# A nanobody against a Corynebacterium DUF4926 protein

The target was a DUF4926 domain-containing protein from Corynebacterium.

Target sequence: MPFNLFQTVRLTTDIPADESIDPPEPALSAGTTGTVVDLLDGTAYLVEFADDQGRTIALPALTEDQITRA

Starting nanobody, numbered sequentially rather than by an antibody scheme: DVQLVESGGGLVQPGGSLRLSCAYSGSVSSIVLVDWYRQAPGKERELVAGIWLLEYIPADSTNYADSVKGRFTISRDSAKNTVYLQMNSLKPEDTAVYYCNARVLIDLKTYGYWGQGTQVTVSS

Structure prediction before any mutation:
Amino acid sequence: MPFNLFQTVRLTTDIPADESIDPPEPALSAGTTGTVVDLLDGTAYLVEFADDQGRTIALPALTEDQITRA
Amino acid sequence: DVQLVESGGGLVQPGGSLRLSCAYSGSVSSIVLVDWYRQAPGKERELVAGIWLLEYIPADSTNYADSVKGRFTISRDSAKNTVYLQMNSLKPEDTAVYYCNARVLIDLKTYGYWGQGTQVTVSS
């Protein structure tokens, strides 16, 4: 099932921290919610994870296996 | 290969205003998000404000740190490839080097590119 722009999604798996990018992204636990902000080619999505003030803390590209409906 | 150049910094008195510019160039269509960060002496770089460059996200879809809400406004002008930070009611604790960061999507991974920074000093 495809996900849509601005849909709230939930991680199905842990995503490890990524210190190879600058600024680094923290680890994200399965069950963490995020928002689809772009539909990428194939089966991938750009998903925003934000803090409680709406500031972006991570912006990973995730496959549809890595997310589910929230 | 994205380049960012900040400008507009300077010395102002408390209560004053400055407008910073972040001019971006290179692979501009790959930029998805621009943030302003700042770093004061002896402190870690902190996120100040962010704005999306994805055209279907409204230009007023913006984020701010609590310490600047109501005083700072981030905006974009895509025709000029520039993001602005309007800083009003400046306080001494706003003194920092201000950096813009572009989050760029390449081959299903996002990367960050930084500018060189512009100094803002708020002092009597």

Every structure and binding outcome here was predicted by computation, and none was measured.

## CDR1 and CDR2 along the target's V37–D38 strand

Together, the binder edits S30Y, W52F and L53V seemed favorable to predicted binding. In CDR1, S30 had found no lasting partner, whereas the longer tyrosine lay against target D38 and hydrogen-bonded to it. In CDR2, F52 stayed against target V37 and E48 but gave up target L59, which binder L33 picked up. Position 53 made no steady contact with either side chain. The new reach to D38 plausibly helped, though no edit was isolated. This variant became the parent sequence, on which further edits were made.

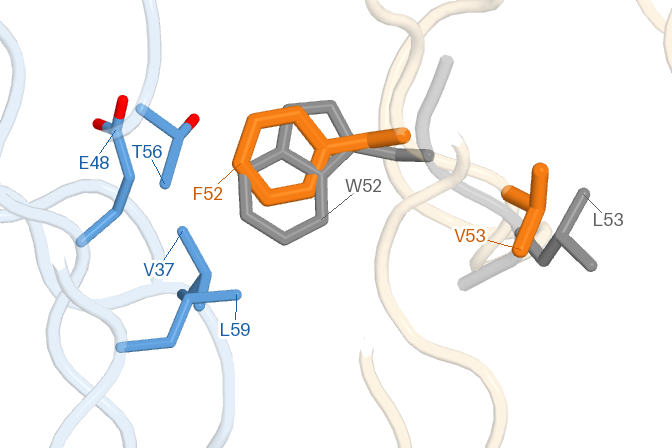
W52F and L53V with target V37, E48, T56 and L59, showing old side chains in gray, new ones in orange and target residues in blue. Each close-up shows one of several predicted models, with close polar atoms joined by dashes; the text counts only contacts that most of the models share.

Y30L with Y56L probably impaired binding, as modelled. Both tyrosines had hydrogen-bonded to target D38, and Y56 in CDR2 also to the backbone of target V37. L30 lost its hold, while L56 kept only the nonpolar contact with target L5. Leucine has no hydroxyl to offer a carboxylate, so removing both donors at once may have been the cost.

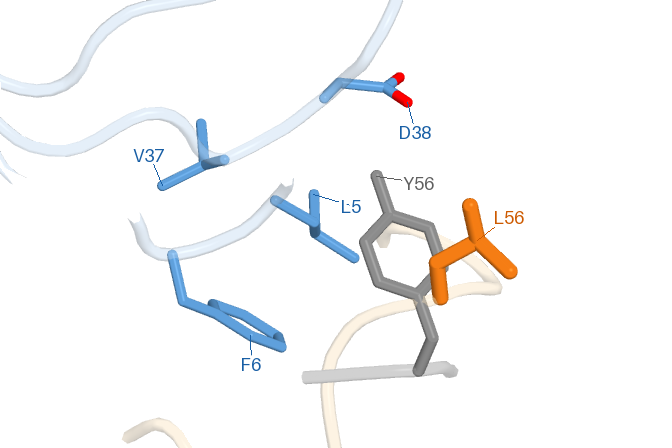
Y56L with target L5, F6, V37 and D38.

## CDR3 and the surface around target I21 and L59

With N101G and T110L in CDR3, the binder was expected to bind less tightly. T110 had hydrogen-bonded to target E25 and the backbone of target L59. Leucine rested against target I21 and L59 but made neither bond, and G101 lost the asparagine's light touch on target D22 and P23. Trading polar bonds for nonpolar bulk looked like a poor exchange, even with a new salt bridge from binder R45 to target D22.

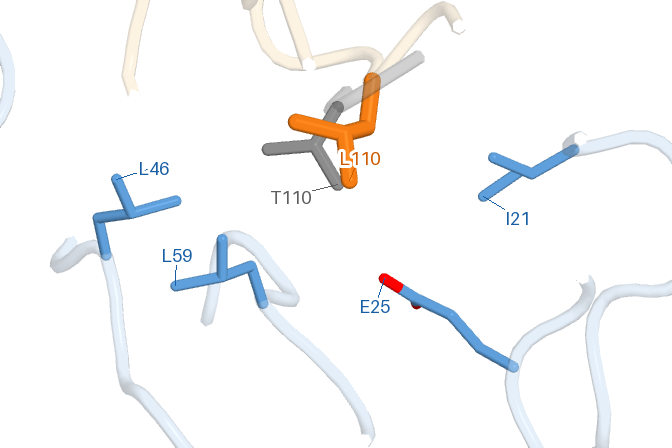
T110L with target I21, E25, L46 and L59.

The next variant carried the reversions Y30S and F52W, and its predicted affinity decreased relative to the parent sequence. Serine no longer reached target D38, and tryptophan regained target L59 as binder L33 lost it. Since only L53V remained, the earlier gain apparently depended on Y30, F52 or both.

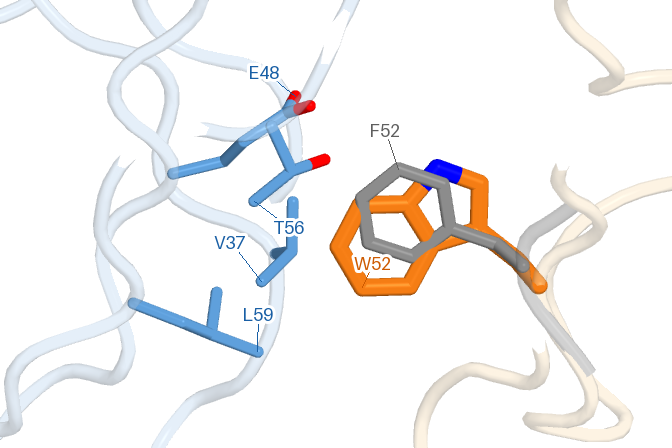
F52W with target V37, E48, T56 and L59.

With Y30S and G112A, computed binding came out about equal to that of the parent sequence, which was retained. The bond from position 30 to target D38 disappeared again, while A112 in CDR3 settled against target I21, which glycine had only grazed. Either the added methyl offset the loss, or Y30 mattered less than its contacts suggested.

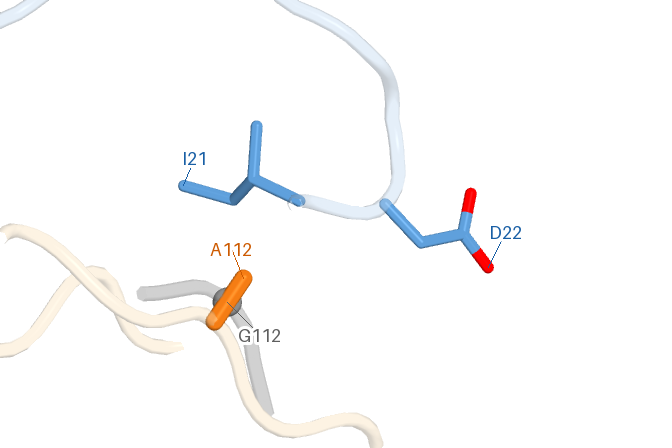
G112A with target I21 and D22.

For N101Y, L108V and K109L together, predicted affinity was severely compromised. Binder K109 had formed a salt bridge with target D18, hydrogen-bonded to target S20 and leaned on target I21, and leucine did none of this. The shorter V108 drew back from target L40, and binder T110 lost its bond to the target backbone. Y101 gained contact with target P23, evidently not enough. Removing a positive charge beside this acidic loop was a likely contributor.

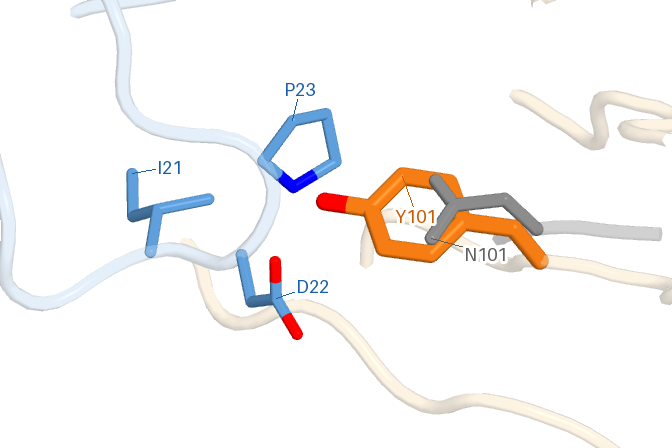
N101Y with target I21, D22 and P23.

## The target's D38–L40 strand and the neighboring loops

Placed in the parent sequence, Y30T and L108V appeared unfavorable to modelled binding. Threonine, like serine, offered a hydroxyl but did not engage target D38. V108 left target L40 and merely brushed target A61. Both side chains were probably too short for the contacts they inherited.

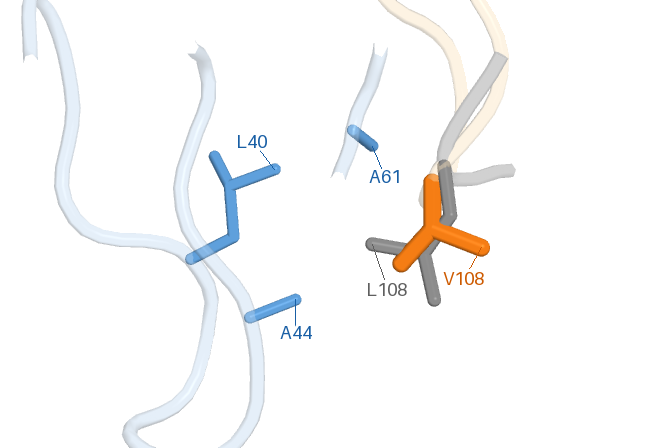
L108V with target L40, A44 and A61.

Y56L with T110L was predicted to impair binding. The leucines preserved contact with target L5 and L59, respectively. However, position 56 lost its hydrogen bonds to target V37 and D38, and position 110 those to target E25 and L59. Nonpolar contact alone apparently did not replace them, though the cost could not be divided between the edits.

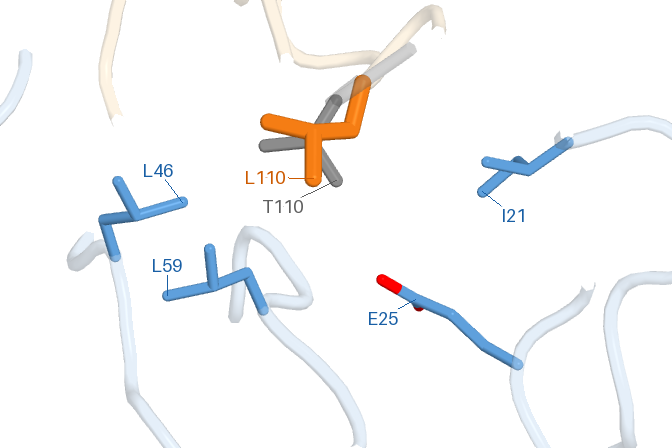
T110L with target I21, E25, L46 and L59.

With F52M, L54Y and K109H, the binder was expected to bind much less tightly. Methionine only skimmed target E48 and T56, where the ring had sat firmly against target V37 and E48. Y54 moved onto target D38 while binder Y30 lost it, suggesting competition for that spot. Histidine, shorter than lysine and mostly neutral, kept nothing of the hold on target D18, S20 and I21.

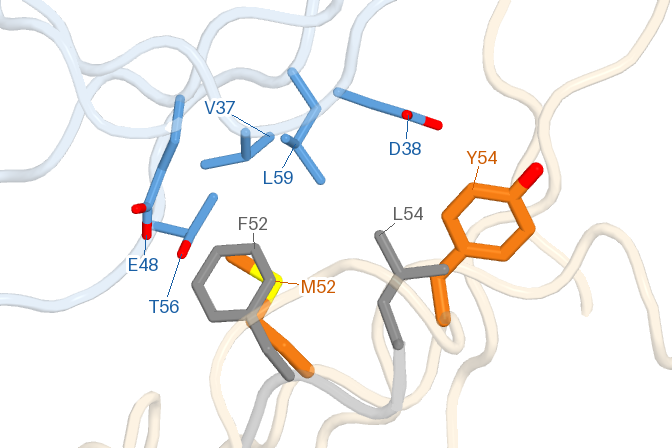
F52M and L54Y with target V37, D38, E48, T56 and L59.

## CDR1 beside target E48 and T56

A variant with V28F and L33K in CDR1 showed increased predicted affinity and became the parent sequence. L33 had lain against target T56 and L59. Lysine instead formed a salt bridge with target E48 and hydrogen-bonded to target T56 and the backbone of target G54. Binder N63, in the framework, also gained bonds to the backbone of target Q53 and G54. Position 28 had no steady contact before or after, so an amine among these oxygen atoms was the likelier explanation, although it was not tested alone.

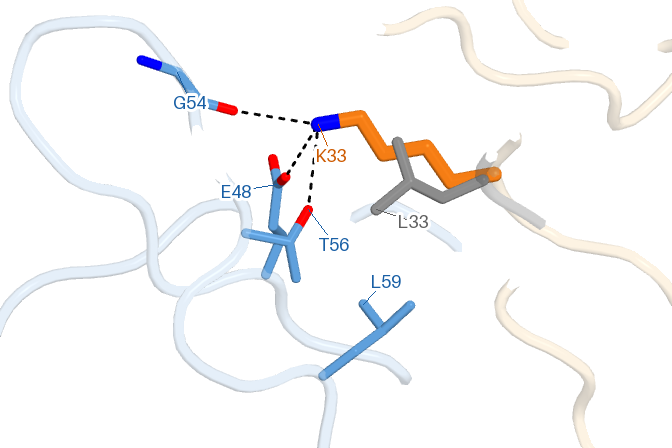
L33K with target E48, G54, T56 and L59.

With V32I, F52W and G112A, computed binding came out weaker than for the parent sequence. I32 met the same target L46 and L59 as valine had, W52 the same target V37 and E48 as phenylalanine, and A112 scarcely reached the target. Meanwhile binder K33 and N63 lost their bonds to the backbone of target G54 and Q53, respectively. The extra bulk may have disturbed that polar network without finding new partners.

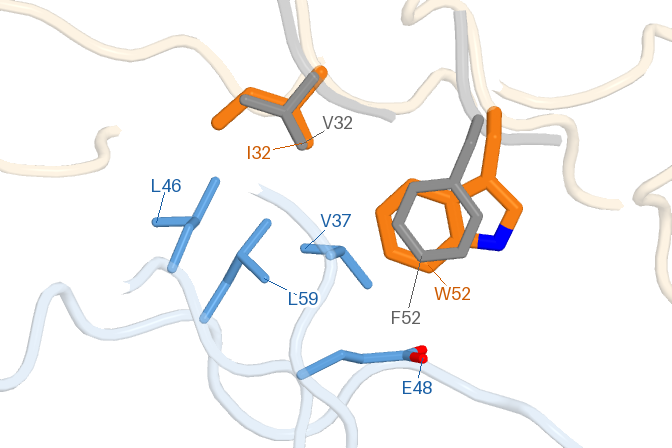
F52W and V32I with target V37, L46, E48 and L59.

Predicted affinity for K33R with L105M was compromised. Arginine kept the hydrogen bond to target T56 but lost the salt bridge to target E48 and the bond to target G54. In CDR3, M105 added target L46 to its contact with target L40. Positive charge alone therefore seemed insufficient at position 33, where lysine's compact amine may have fitted better than a broad guanidinium group.

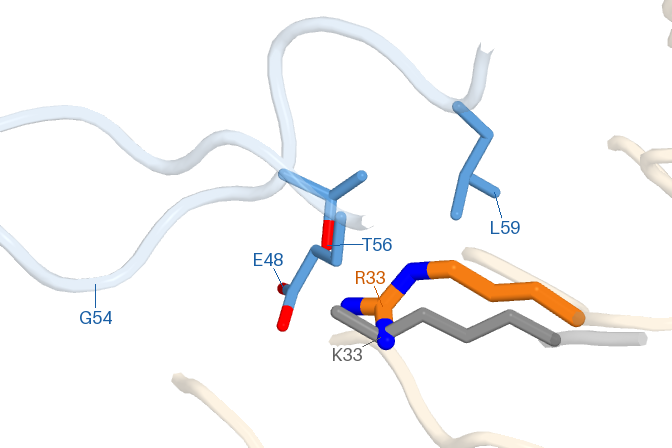
K33R with target E48, G54, T56 and L59.

## The CDR2 and CDR3 flanks

The combination of I57Y, T110N and Y113H seemed strongly unfavorable to predicted binding. Y57 extended from target F6 onto target L5 and V37, and N110 kept threonine's contacts while adding a bond to target E25. Against that, H113 lost a faint contact with target D22, binder Y56 eased off target D38, and binder N63 and D66 lost bonds to target Q53. These mixed changes did not explain so large a drop.

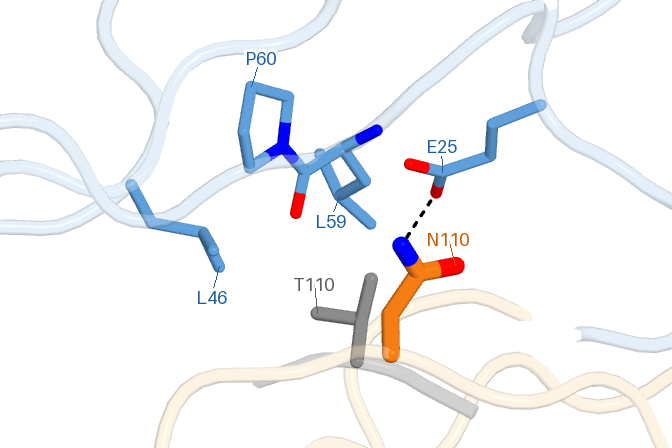
T110N with target E25, L46, L59 and P60.

Y56D with G112A probably improved binding, as modelled, and both edits passed into the parent sequence. Aspartate gave up the tyrosine's hydrogen bond to target D38 and hardly reached target L5, while A112 only grazed target I21 and D22, as glycine had. Binder L108 shifted from target L40 to A61, and binder W114 moved its hydrogen bond to the backbone of target D22. The contacts offered no clear reason for the gain, particularly with a new negative charge near an acidic strand.

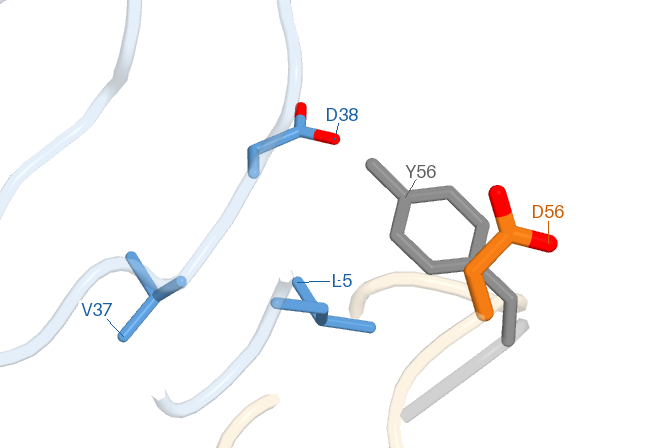
Y56D with target L5, V37 and D38.

## Polar contacts at target D38, E48 and L59

With Y30E and T110W, the binder was expected to bind far less tightly. No reliable arrangement of the complex emerged, so the new contacts could not be read. Glutamate might have repelled target D38, to which Y30 had hydrogen-bonded, and tryptophan might have been too large for threonine's place against target L59, but both ideas remained conjecture.

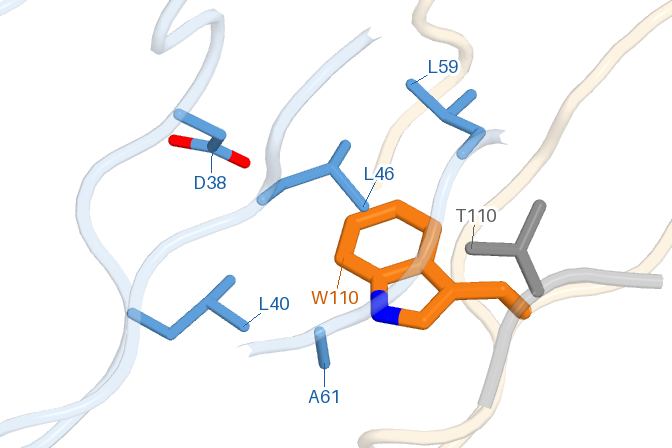
T110W with target D38, L40, L46, L59 and A61.

In the variant carrying K33L, R103H and T110S, predicted affinity decreased relative to the parent sequence. L33 returned to nonpolar contact with target T56 and L59, giving up the salt bridge to target E48. In CDR3, H103 stayed against target L59 but lost arginine's salt bridge to target E25. S110 kept the bond to the backbone of target L59 but, lacking threonine's methyl, no longer nestled against that residue. Binder framework bonds to target Q53 and G54 also vanished. Removing positive charges from this acidic surface plausibly accounted for much of the loss.

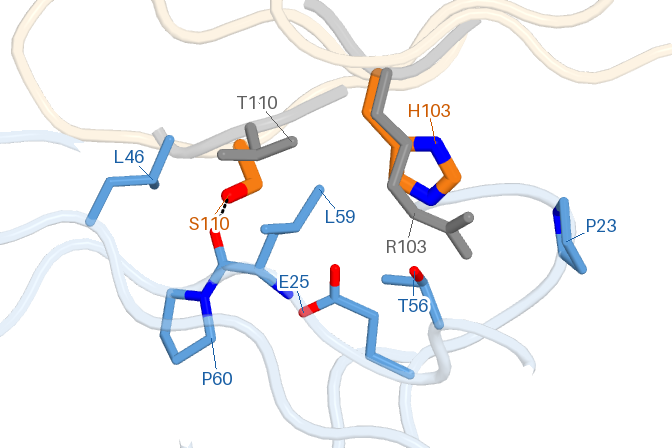
R103H and T110S with target P23, E25, L46, T56, L59 and P60.

## The interface as a whole

The best design carried V28F, S30Y, L33K, W52F, L53V, Y56D and G112A. It was predicted to bind far better than the starting nanobody, and its interface was modelled with confidence.

Final sequence: DVQLVESGGGLVQPGGSLRLSCAYSGSFSYIVKVDWYRQAPGKERELVAGIFVLEDIPADSTNYADSVKGRFTISRDSAKNTVYLQMNSLKPEDTAVYYCNARVLIDLKTYAYWGQGTQVTVSS

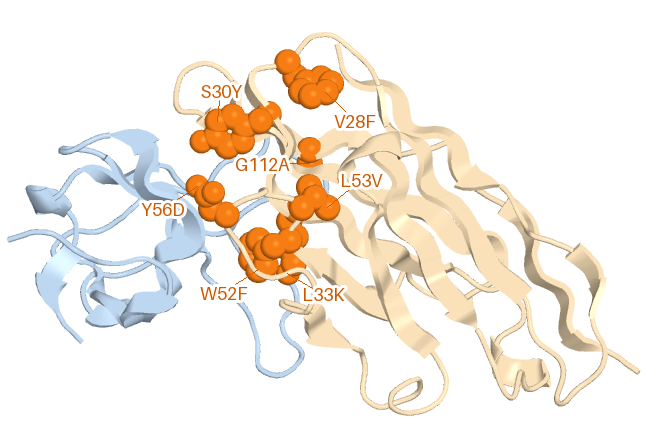
The whole final complex, with the target in pale blue, the binder in pale orange and the side chains that differ from the start as orange spheres.

The predictions favored a binder that met the target's acidic residues with well-placed positive charges: K33 at target E48, R103 at target E25 and K109 at target D18. Among these lay moderately sized nonpolar side chains, with binder V32 on target L46 and L59, F52 on target V37, I57 on target F6, L105 on target L40 and L108 on target A61. They also favored a small polar threonine at binder position 110 for the backbone of target L59 and, less certainly, a tyrosine at 30 long enough to reach target D38. Binder N63 and D66 held the loop around target Q53, and W114 covered target D22 and P23.

The predictions disfavored variants that stripped away those positive charges, exchanged binder K33 for arginine, replaced F52 or T110, or shortened L108. Because edits always came in groups, each preference remained an inference. Contacts alone were also an imperfect guide, since the best design did without the seemingly useful hydrogen bonds of binder Y56.